# Minibinder mutations against a YkuS family protein

The target was a YkuS family protein from Proteinivoraceae.

Target sequence: MRNIVAVEDGLTDVKQALENAGFKTVNLSQNVTNPVAVVVTGMDENFLGMQTVTNEVPVIDCRALTAEQVVEEVQRRIVH

Starting binder: SPLPGESPEEYAARRRRMFMIYLQRILKMARENSLEDIAVVKAIIKAYEELLAKFPEQAQFTNWLINQYKAQLAELQ

Predicted complex (target, then binder):
């Protein structure tokens, strides 16, 4: 099972929290295909069931969340 | 551009709302059409390229989307 989270560049605290929770993180600019989640800022909402070309990839906006809350949201969306 | 009396923060918020509106239209198009159809995939890529040009502050995410659809296009050809 993949555990790679693609994170917008510059979200250092979010990347560290995700890695502490056991995820691998990559910068969004690296164009990884099929991450388990994408974390961004400036979207103003989380996208449940966002359709990509290959599968649904959840997109989590961290703008109003702490890094720990982002980890919880990623875990919630990939576990179900 | 900013509206009369609009603060930089208010302008940024309005741009985020506009980005989300346009993004949701493209996501709807992708959801409602066959992603095995080359013409559909090309139209989606073009729409995202226009979105990228209008909202450069979202370039990382929009480029990631474009690249996912370009990978699908390569698989179909």
């Amino acid at each position: 099972m993949r555990n790679i989270v693609a994170v917008e560049d510059g979200l250092t605290d979010v990347k560290q929290a995700l890695e502490n929770a056991g995820f691998k993180t990559v910068n969004l600019s690296q164009n990884v295909t099929n991450p388990v989640a994408v974390v961004v800022t400036g979207m103003d909402e989380n996208f449940l069931g966002m359709q990509t070309v290959t599968n649904e990839v959840p997109v989590i906006d961290c703008r109003a969340l702490t890094a720990e809350q982002v980890v919880e949201e990623v875990q919630r969306r990939i576990v179900h | 551009s900013p509206l009369p009396g609009e603060s930089p923060e208010e302008y940024a918020a309005r741009r985020r709302r506009m980005f989300m509106i346009y993004l949701q239209r493209i996501l709807k198009m992708a959801r409602e059409n066959s992603l095995e159809d080359i013409a559909v995939v090309k139209a989606i890529i073009k729409a995202y390229e226009e979105l990228l040009a209008k909202f450069p502050e979202q370039a990382q995410f929009t480029n990631w989307l474009i690249n996912q659809y370009k990978a699908q296009l390569a698989e179909l050809q």

All structures and binding outcomes here were computed, and none was measured.

Design 1. The Y69A variant's predicted affinity for the target decreased, and the starting binder remained the baseline. Y69, in binder helix 3, had only grazed target V53, and alanine made no stable contact. So light a touch hardly explains the loss, although the ring may also have supported the binder's own packing.

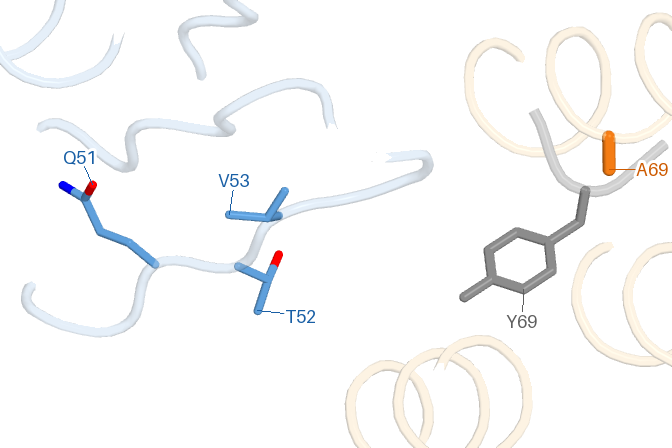
Y69A beside target Q51, T52 and V53, with the old side chain gray, the new one orange and target residues blue. Here and below, any dashes link polar atoms that lie close in one sampled model; the text counts only contacts that most of the models share.

Design 2. The L27I+N63Q+Q68E variant was predicted to perform worse than the baseline and was set aside. In helix 1, isoleucine kept leucine's packing on target M50. In helix 3, neither residue at binder position 63 had a lasting contact, while E68 gave up glutamine's packing on target T33 and merely brushed that loop. The pose shifted, and binder N67 lost its hydrogen bond and packing with target N31. A carboxylate may suit this uncharged stretch poorly, but no mutation was isolated.

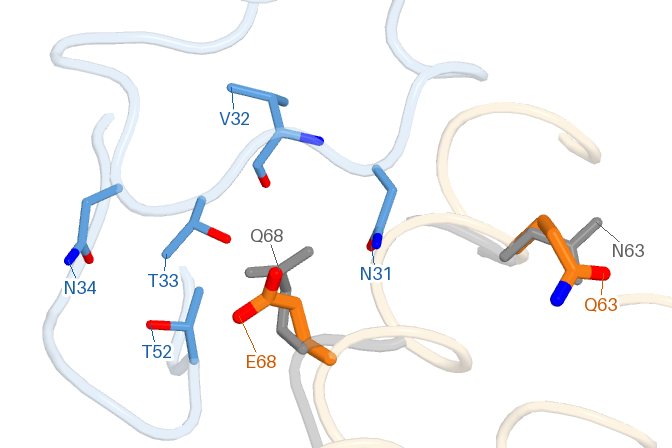
Q68E and N63Q near target N31, V32, T33, N34 and T52.

Design 3. Q58L+Q60R sharply reduced predicted affinity, leaving the baseline unchanged. Q58, in the loop before helix 3, had hydrogen-bonded to the backbone of target G42. Q60, in that helix, had packed on target E8 and D9 and bonded to the D9 backbone. The variant could not be placed reliably on the target. Leucine's side chain cannot hydrogen-bond, and arginine's charge evidently did not rescue the pair despite the nearby acids, though either mutation could have been responsible.

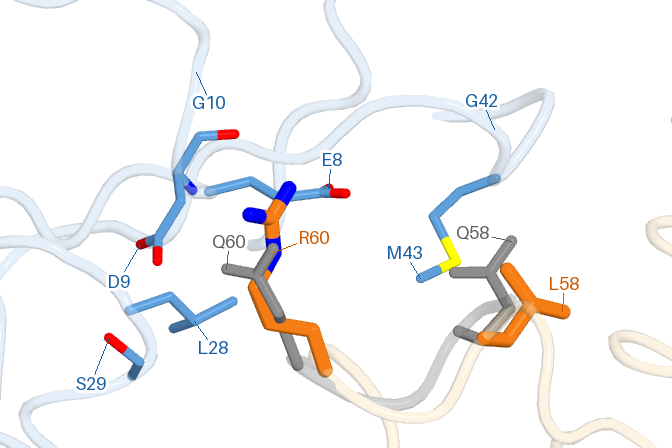
Q58L and Q60R, overlaid on the baseline pose, near target E8, D9, G42 and M43.

Design 4. With L23F+F61L introduced, predicted affinity rose, and this became the baseline. L23 in helix 1 had made no consistent contact, whereas phenylalanine reached target M43, F47 and M50. In helix 3, F61 had packed on target V40, M43 and V59; leucine kept V40 and picked up M50. Binder Q58 also gained a hydrogen bond to the target T41 backbone. Moving the aromatic ring from one helix to the other plausibly covered this hydrophobic patch better, but the credit belongs to the pair.

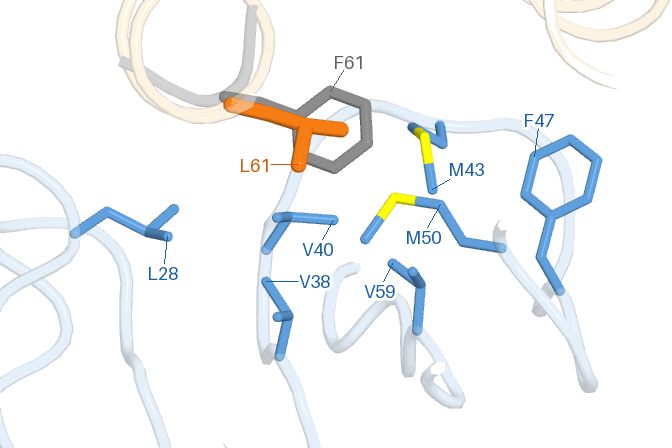
F61L among target V40, M43, F47, M50 and V59.

Design 5. R16K in the binder was expected to lower affinity greatly and was not kept. R16, in helix 1, had formed a salt bridge with target D44 and packed on target G42, M43 and R63. Lysine packed on G42 and bonded to its backbone, but lost the salt bridge while staying near the positive charge of R63. Binder F19, M20 and Q58 lost contacts too. Arginine's reach and flat guanidinium group probably mattered, since keeping the charge was not enough.

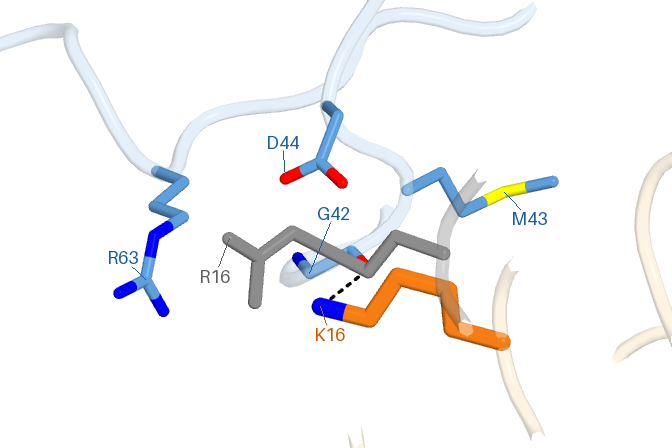
R16K beside target G42, M43, D44 and R63.

Design 6. The L65K variant's computed affinity dropped steeply, so the baseline stood. L65 in helix 3 had packed on target M50, and with lysine no dependable pose emerged. A charged group was probably costly in a place that had held a nonpolar side chain against methionine.

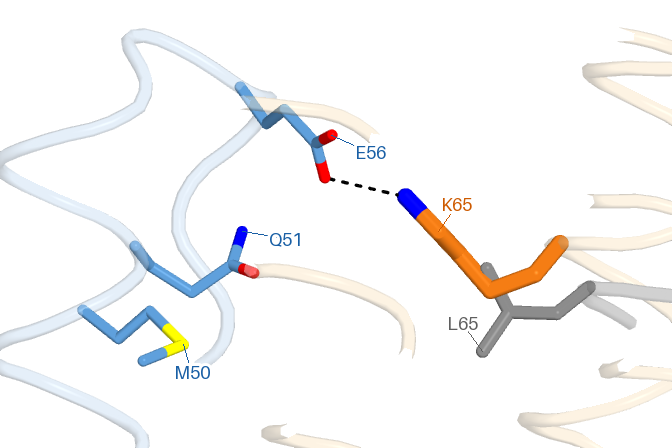
L65K near target M50, Q51 and E56.

Design 7. Against the target, F23Y was predicted to perform worse than the baseline, and phenylalanine stayed. Tyrosine packed on the same target residues, M43, F47 and M50, although neighboring binder Q24 lost touch with F47. The contacts explain little, but the added hydroxyl may have been unwelcome in such nonpolar surroundings.

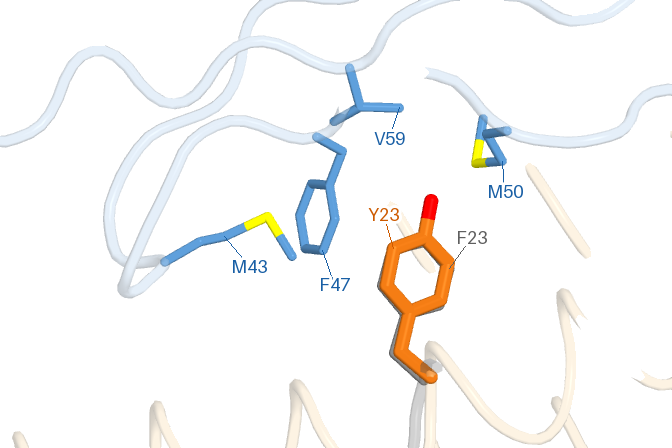
F23Y among target M43, F47, M50 and V59.

Design 8. The L27Q mutation enhanced predicted affinity and was carried forward. Glutamine kept leucine's packing on target F47 and M50, extended it to target Q51 and hydrogen-bonded to the Q51 backbone. Binder M20 lost target F47 and binder W64 lost target V38. This helix 1 position appeared to lie at the rim of the hydrophobic patch, where a side chain could pack with its stem and satisfy the target's backbone with its tip.

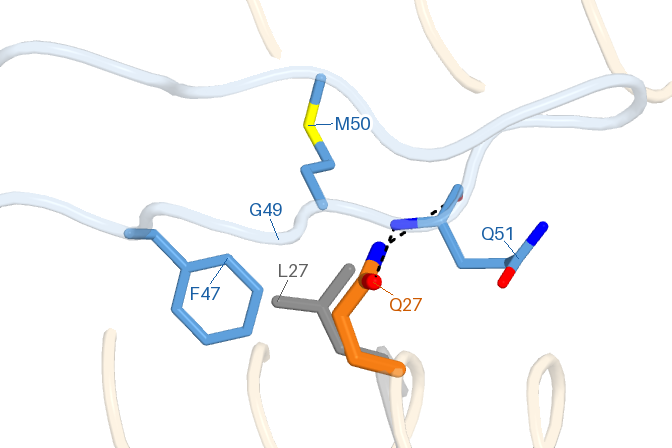
L27Q beside target F47, G49, M50 and Q51.

Design 9. With F19R+L35N+Q68M introduced, modelled affinity fell, and design 8 remained the baseline. In helix 1, R19 traded phenylalanine's packing on target M43 for a hydrogen bond to the target G42 backbone. Binder N35, in a loop, still packed on target V53 and added a bond to its backbone. M68 packed on target T52, where glutamine had made only glancing contacts. However, binder Q58 and Y69 lost their bonds to the backbones of target G42 and Q51, and binder R16 left M43. The new bonds may simply have replaced existing ones while M43 lost cover; the three mutations could not be separated.

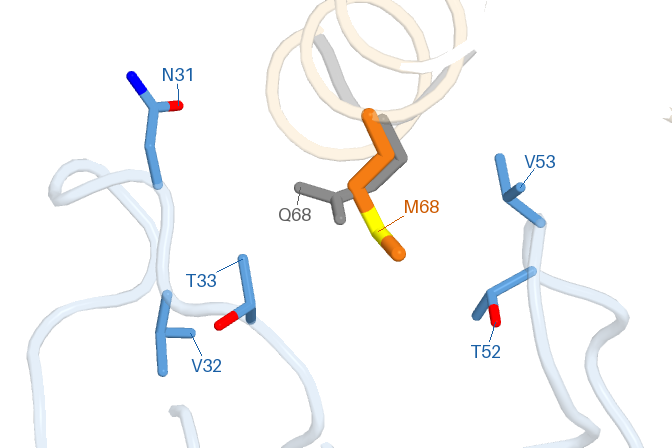
Q68M near target N31, V32, T33, T52 and V53.

Design 10. R17Y+Q58K+Q72N was expected to leave affinity about intact and was not adopted. Binder position 17 in helix 1 only skimmed target D44 with either residue, and position 72 in helix 3 kept its packing on target V53. K58 retained the bond to the target T41 backbone, lost the one to G42 and formed a salt bridge with target E8. That exchange may have been roughly even, suggesting that position 58 could accept another long hydrogen-bond donor.

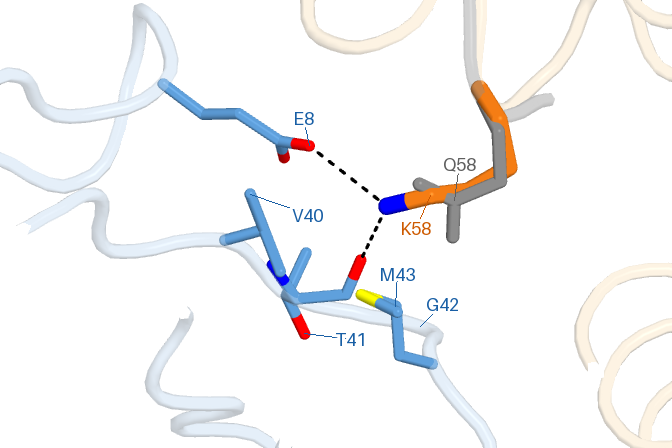
Q58K beside target E8, V40, T41, G42 and M43.

Design 11. The predicted affinity of the Q58L+L61H+Y69E variant decreased drastically, and the baseline was retained. Binder Q58 had bonded to the backbones of target T41 and G42, L61 had packed on target M50, and Y69 had bonded to the target Q51 backbone and packed on V53. The variant had no trustworthy pose. Q58L was shared with design 3, which made it a suspect, but a polar histidine on the hydrophobic patch or an acid in place of tyrosine could also have done the damage.

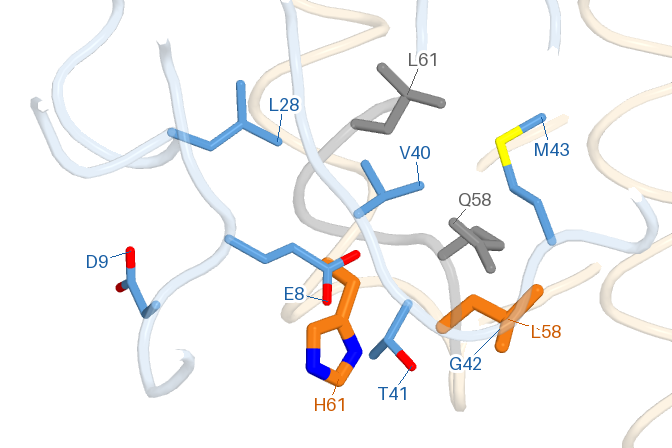
L61H and Q58L, overlaid on the baseline pose, near target L28, V40, T41, G42 and M43.

Design 12. Q24K performed on par with the baseline in the predictions, so glutamine stayed. In helix 1, lysine preserved the packing on target F47 and added a salt bridge with target E45. The ion pair brought no clear benefit, perhaps because it competed with water at the edge of the interface.

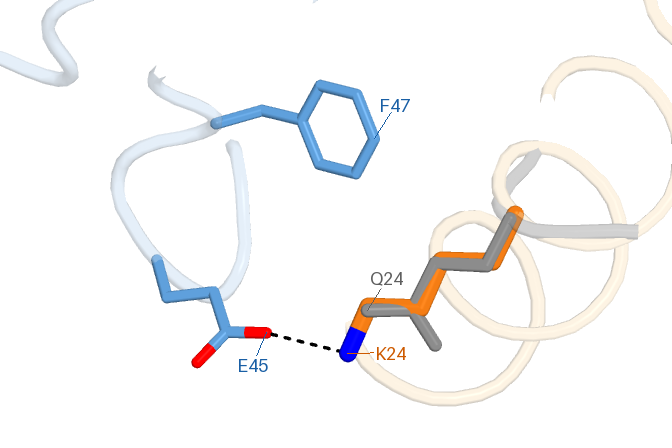
Q24K beside target E45 and F47.

Design 13. Q24I greatly reduced predicted affinity and was dropped. Isoleucine packed on target M50 instead of F47. Binder Q27 lost both of those residues, and binder M20 moved from target E45 to F47. New packing by binder L61 and W64 did not compensate. Since glutamine and lysine had fared alike, this position seemed to prefer a long, flexible, polar-tipped side chain to a β-branched hydrophobic one.

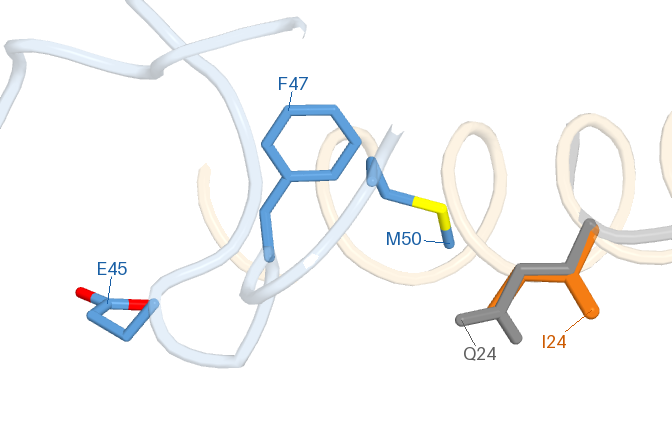
Q24I near target E45, F47 and M50.

Design 14. With F23W+Q60Y introduced, computed affinity fell a long way, and the baseline held. W23 kept target M43 and M50 but exchanged F47 for V59. Y60 still packed on target E8 and D9, yet lost target L28 and the bond to the D9 backbone. The pose moved, and binder Q27 lost its packing on target F47 and Q51. Either larger side chain may have pushed the binder out of register.

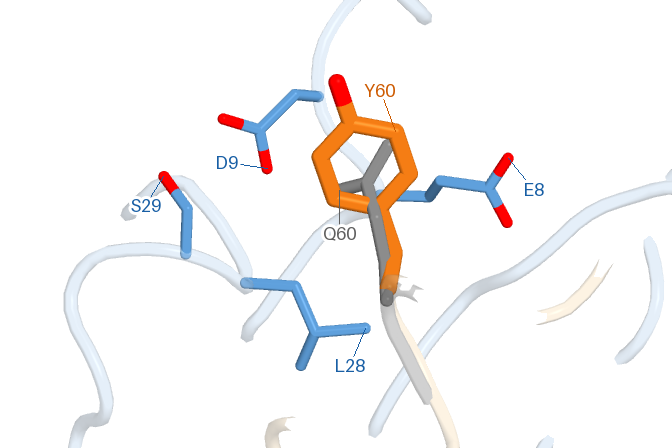
Q60Y beside target E8, D9, L28 and S29.

Design 15. L65M was expected to lower affinity substantially, and leucine was kept. Methionine still packed on target M50. Binder A30 lost target Q51, while binder L61 and W64 gained target M43 and V38. These small changes did not account for so large a loss. Together with L65K, the result suggested that leucine's branched shape mattered as well as its hydrophobicity.

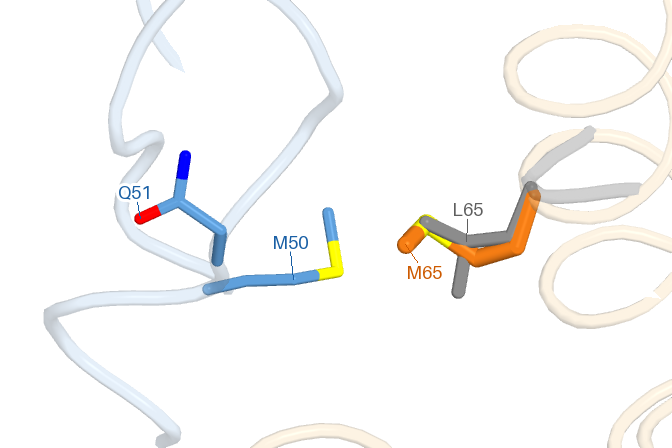
L65M beside target M50 and Q51.

Design 16. The M20L+Q24K+Q72R variant's predicted affinity increased, making it the new baseline. In helix 1, M20 had packed on target M43, D44 and E45, whereas leucine lay against D44, N46 and F47. K24 packed on target M50 instead of F47, without the salt bridge seen in design 12. R72 gave up glutamine's contact with target V53, which binder Q27 and A30 now reached, while Q27 left target F47 and M50 and binder F23 left M43. Helix 1 seemed to have resettled along the target loop. Q24K alone had been neutral, so the gain probably needed at least one of the other mutations.

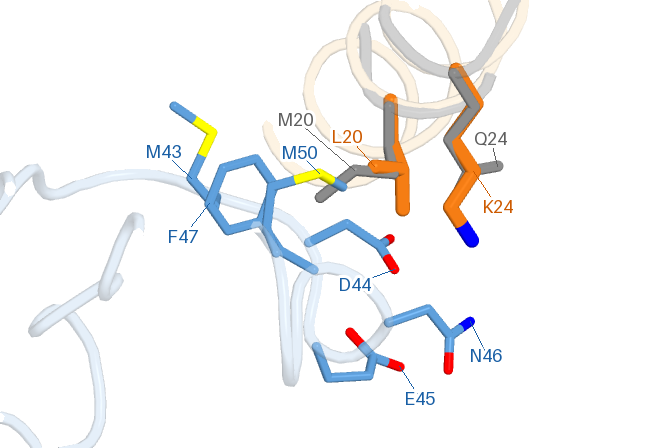
M20L and Q24K along target M43, D44, E45, N46, F47 and M50.

Design 16 was the best overall and was predicted to bind far better than the starting binder, with a confidently modelled interface. It carried M20L+L23F+Q24K+L27Q+F61L+Q72R.

Final binder: SPLPGESPEEYAARRRRMFLIYFKRIQKMARENSLEDIAVVKAIIKAYEELLAKFPEQAQLTNWLINQYKARLAELQ

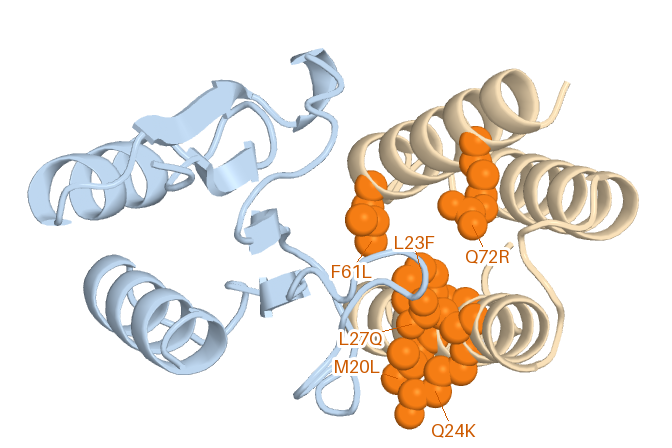
The final complex, with the target pale blue, the binder pale orange and side chains that differ from the start as orange spheres.

The predictions favored close-fitting nonpolar cover for target V40, M43, F47, M50 and V59. Binder F23 with L61 was the preferred pairing, supported by F19 and L20, and position 65 did best as leucine. Binder W64 was never mutated, but it packed broadly on target L28, N31, P35, V38 and T52 and bonded to the V32 backbone, so it appeared to be an anchor.

Around that core, the predictions favored glutamines that hydrogen-bonded to the target's backbone: binder Q27 to Q51, Q58 to T41 and G42, and Q60 to D9. They also favored arginine at binder position 16, although its salt bridge with target D44 was absent from the final model, as well as tyrosine at 69 and glutamine or lysine at 24. New salt bridges to target E8 or E45 came with no clear predicted gain.

The single mutations to avoid, by these predictions, were R16K, F23Y, Q24I, L65K, L65M and Y69A. Leucine at binder position 58, bulkier residues at 60, tryptophan at 23 and histidine at 61 also looked risky, though each was tried only alongside other mutations.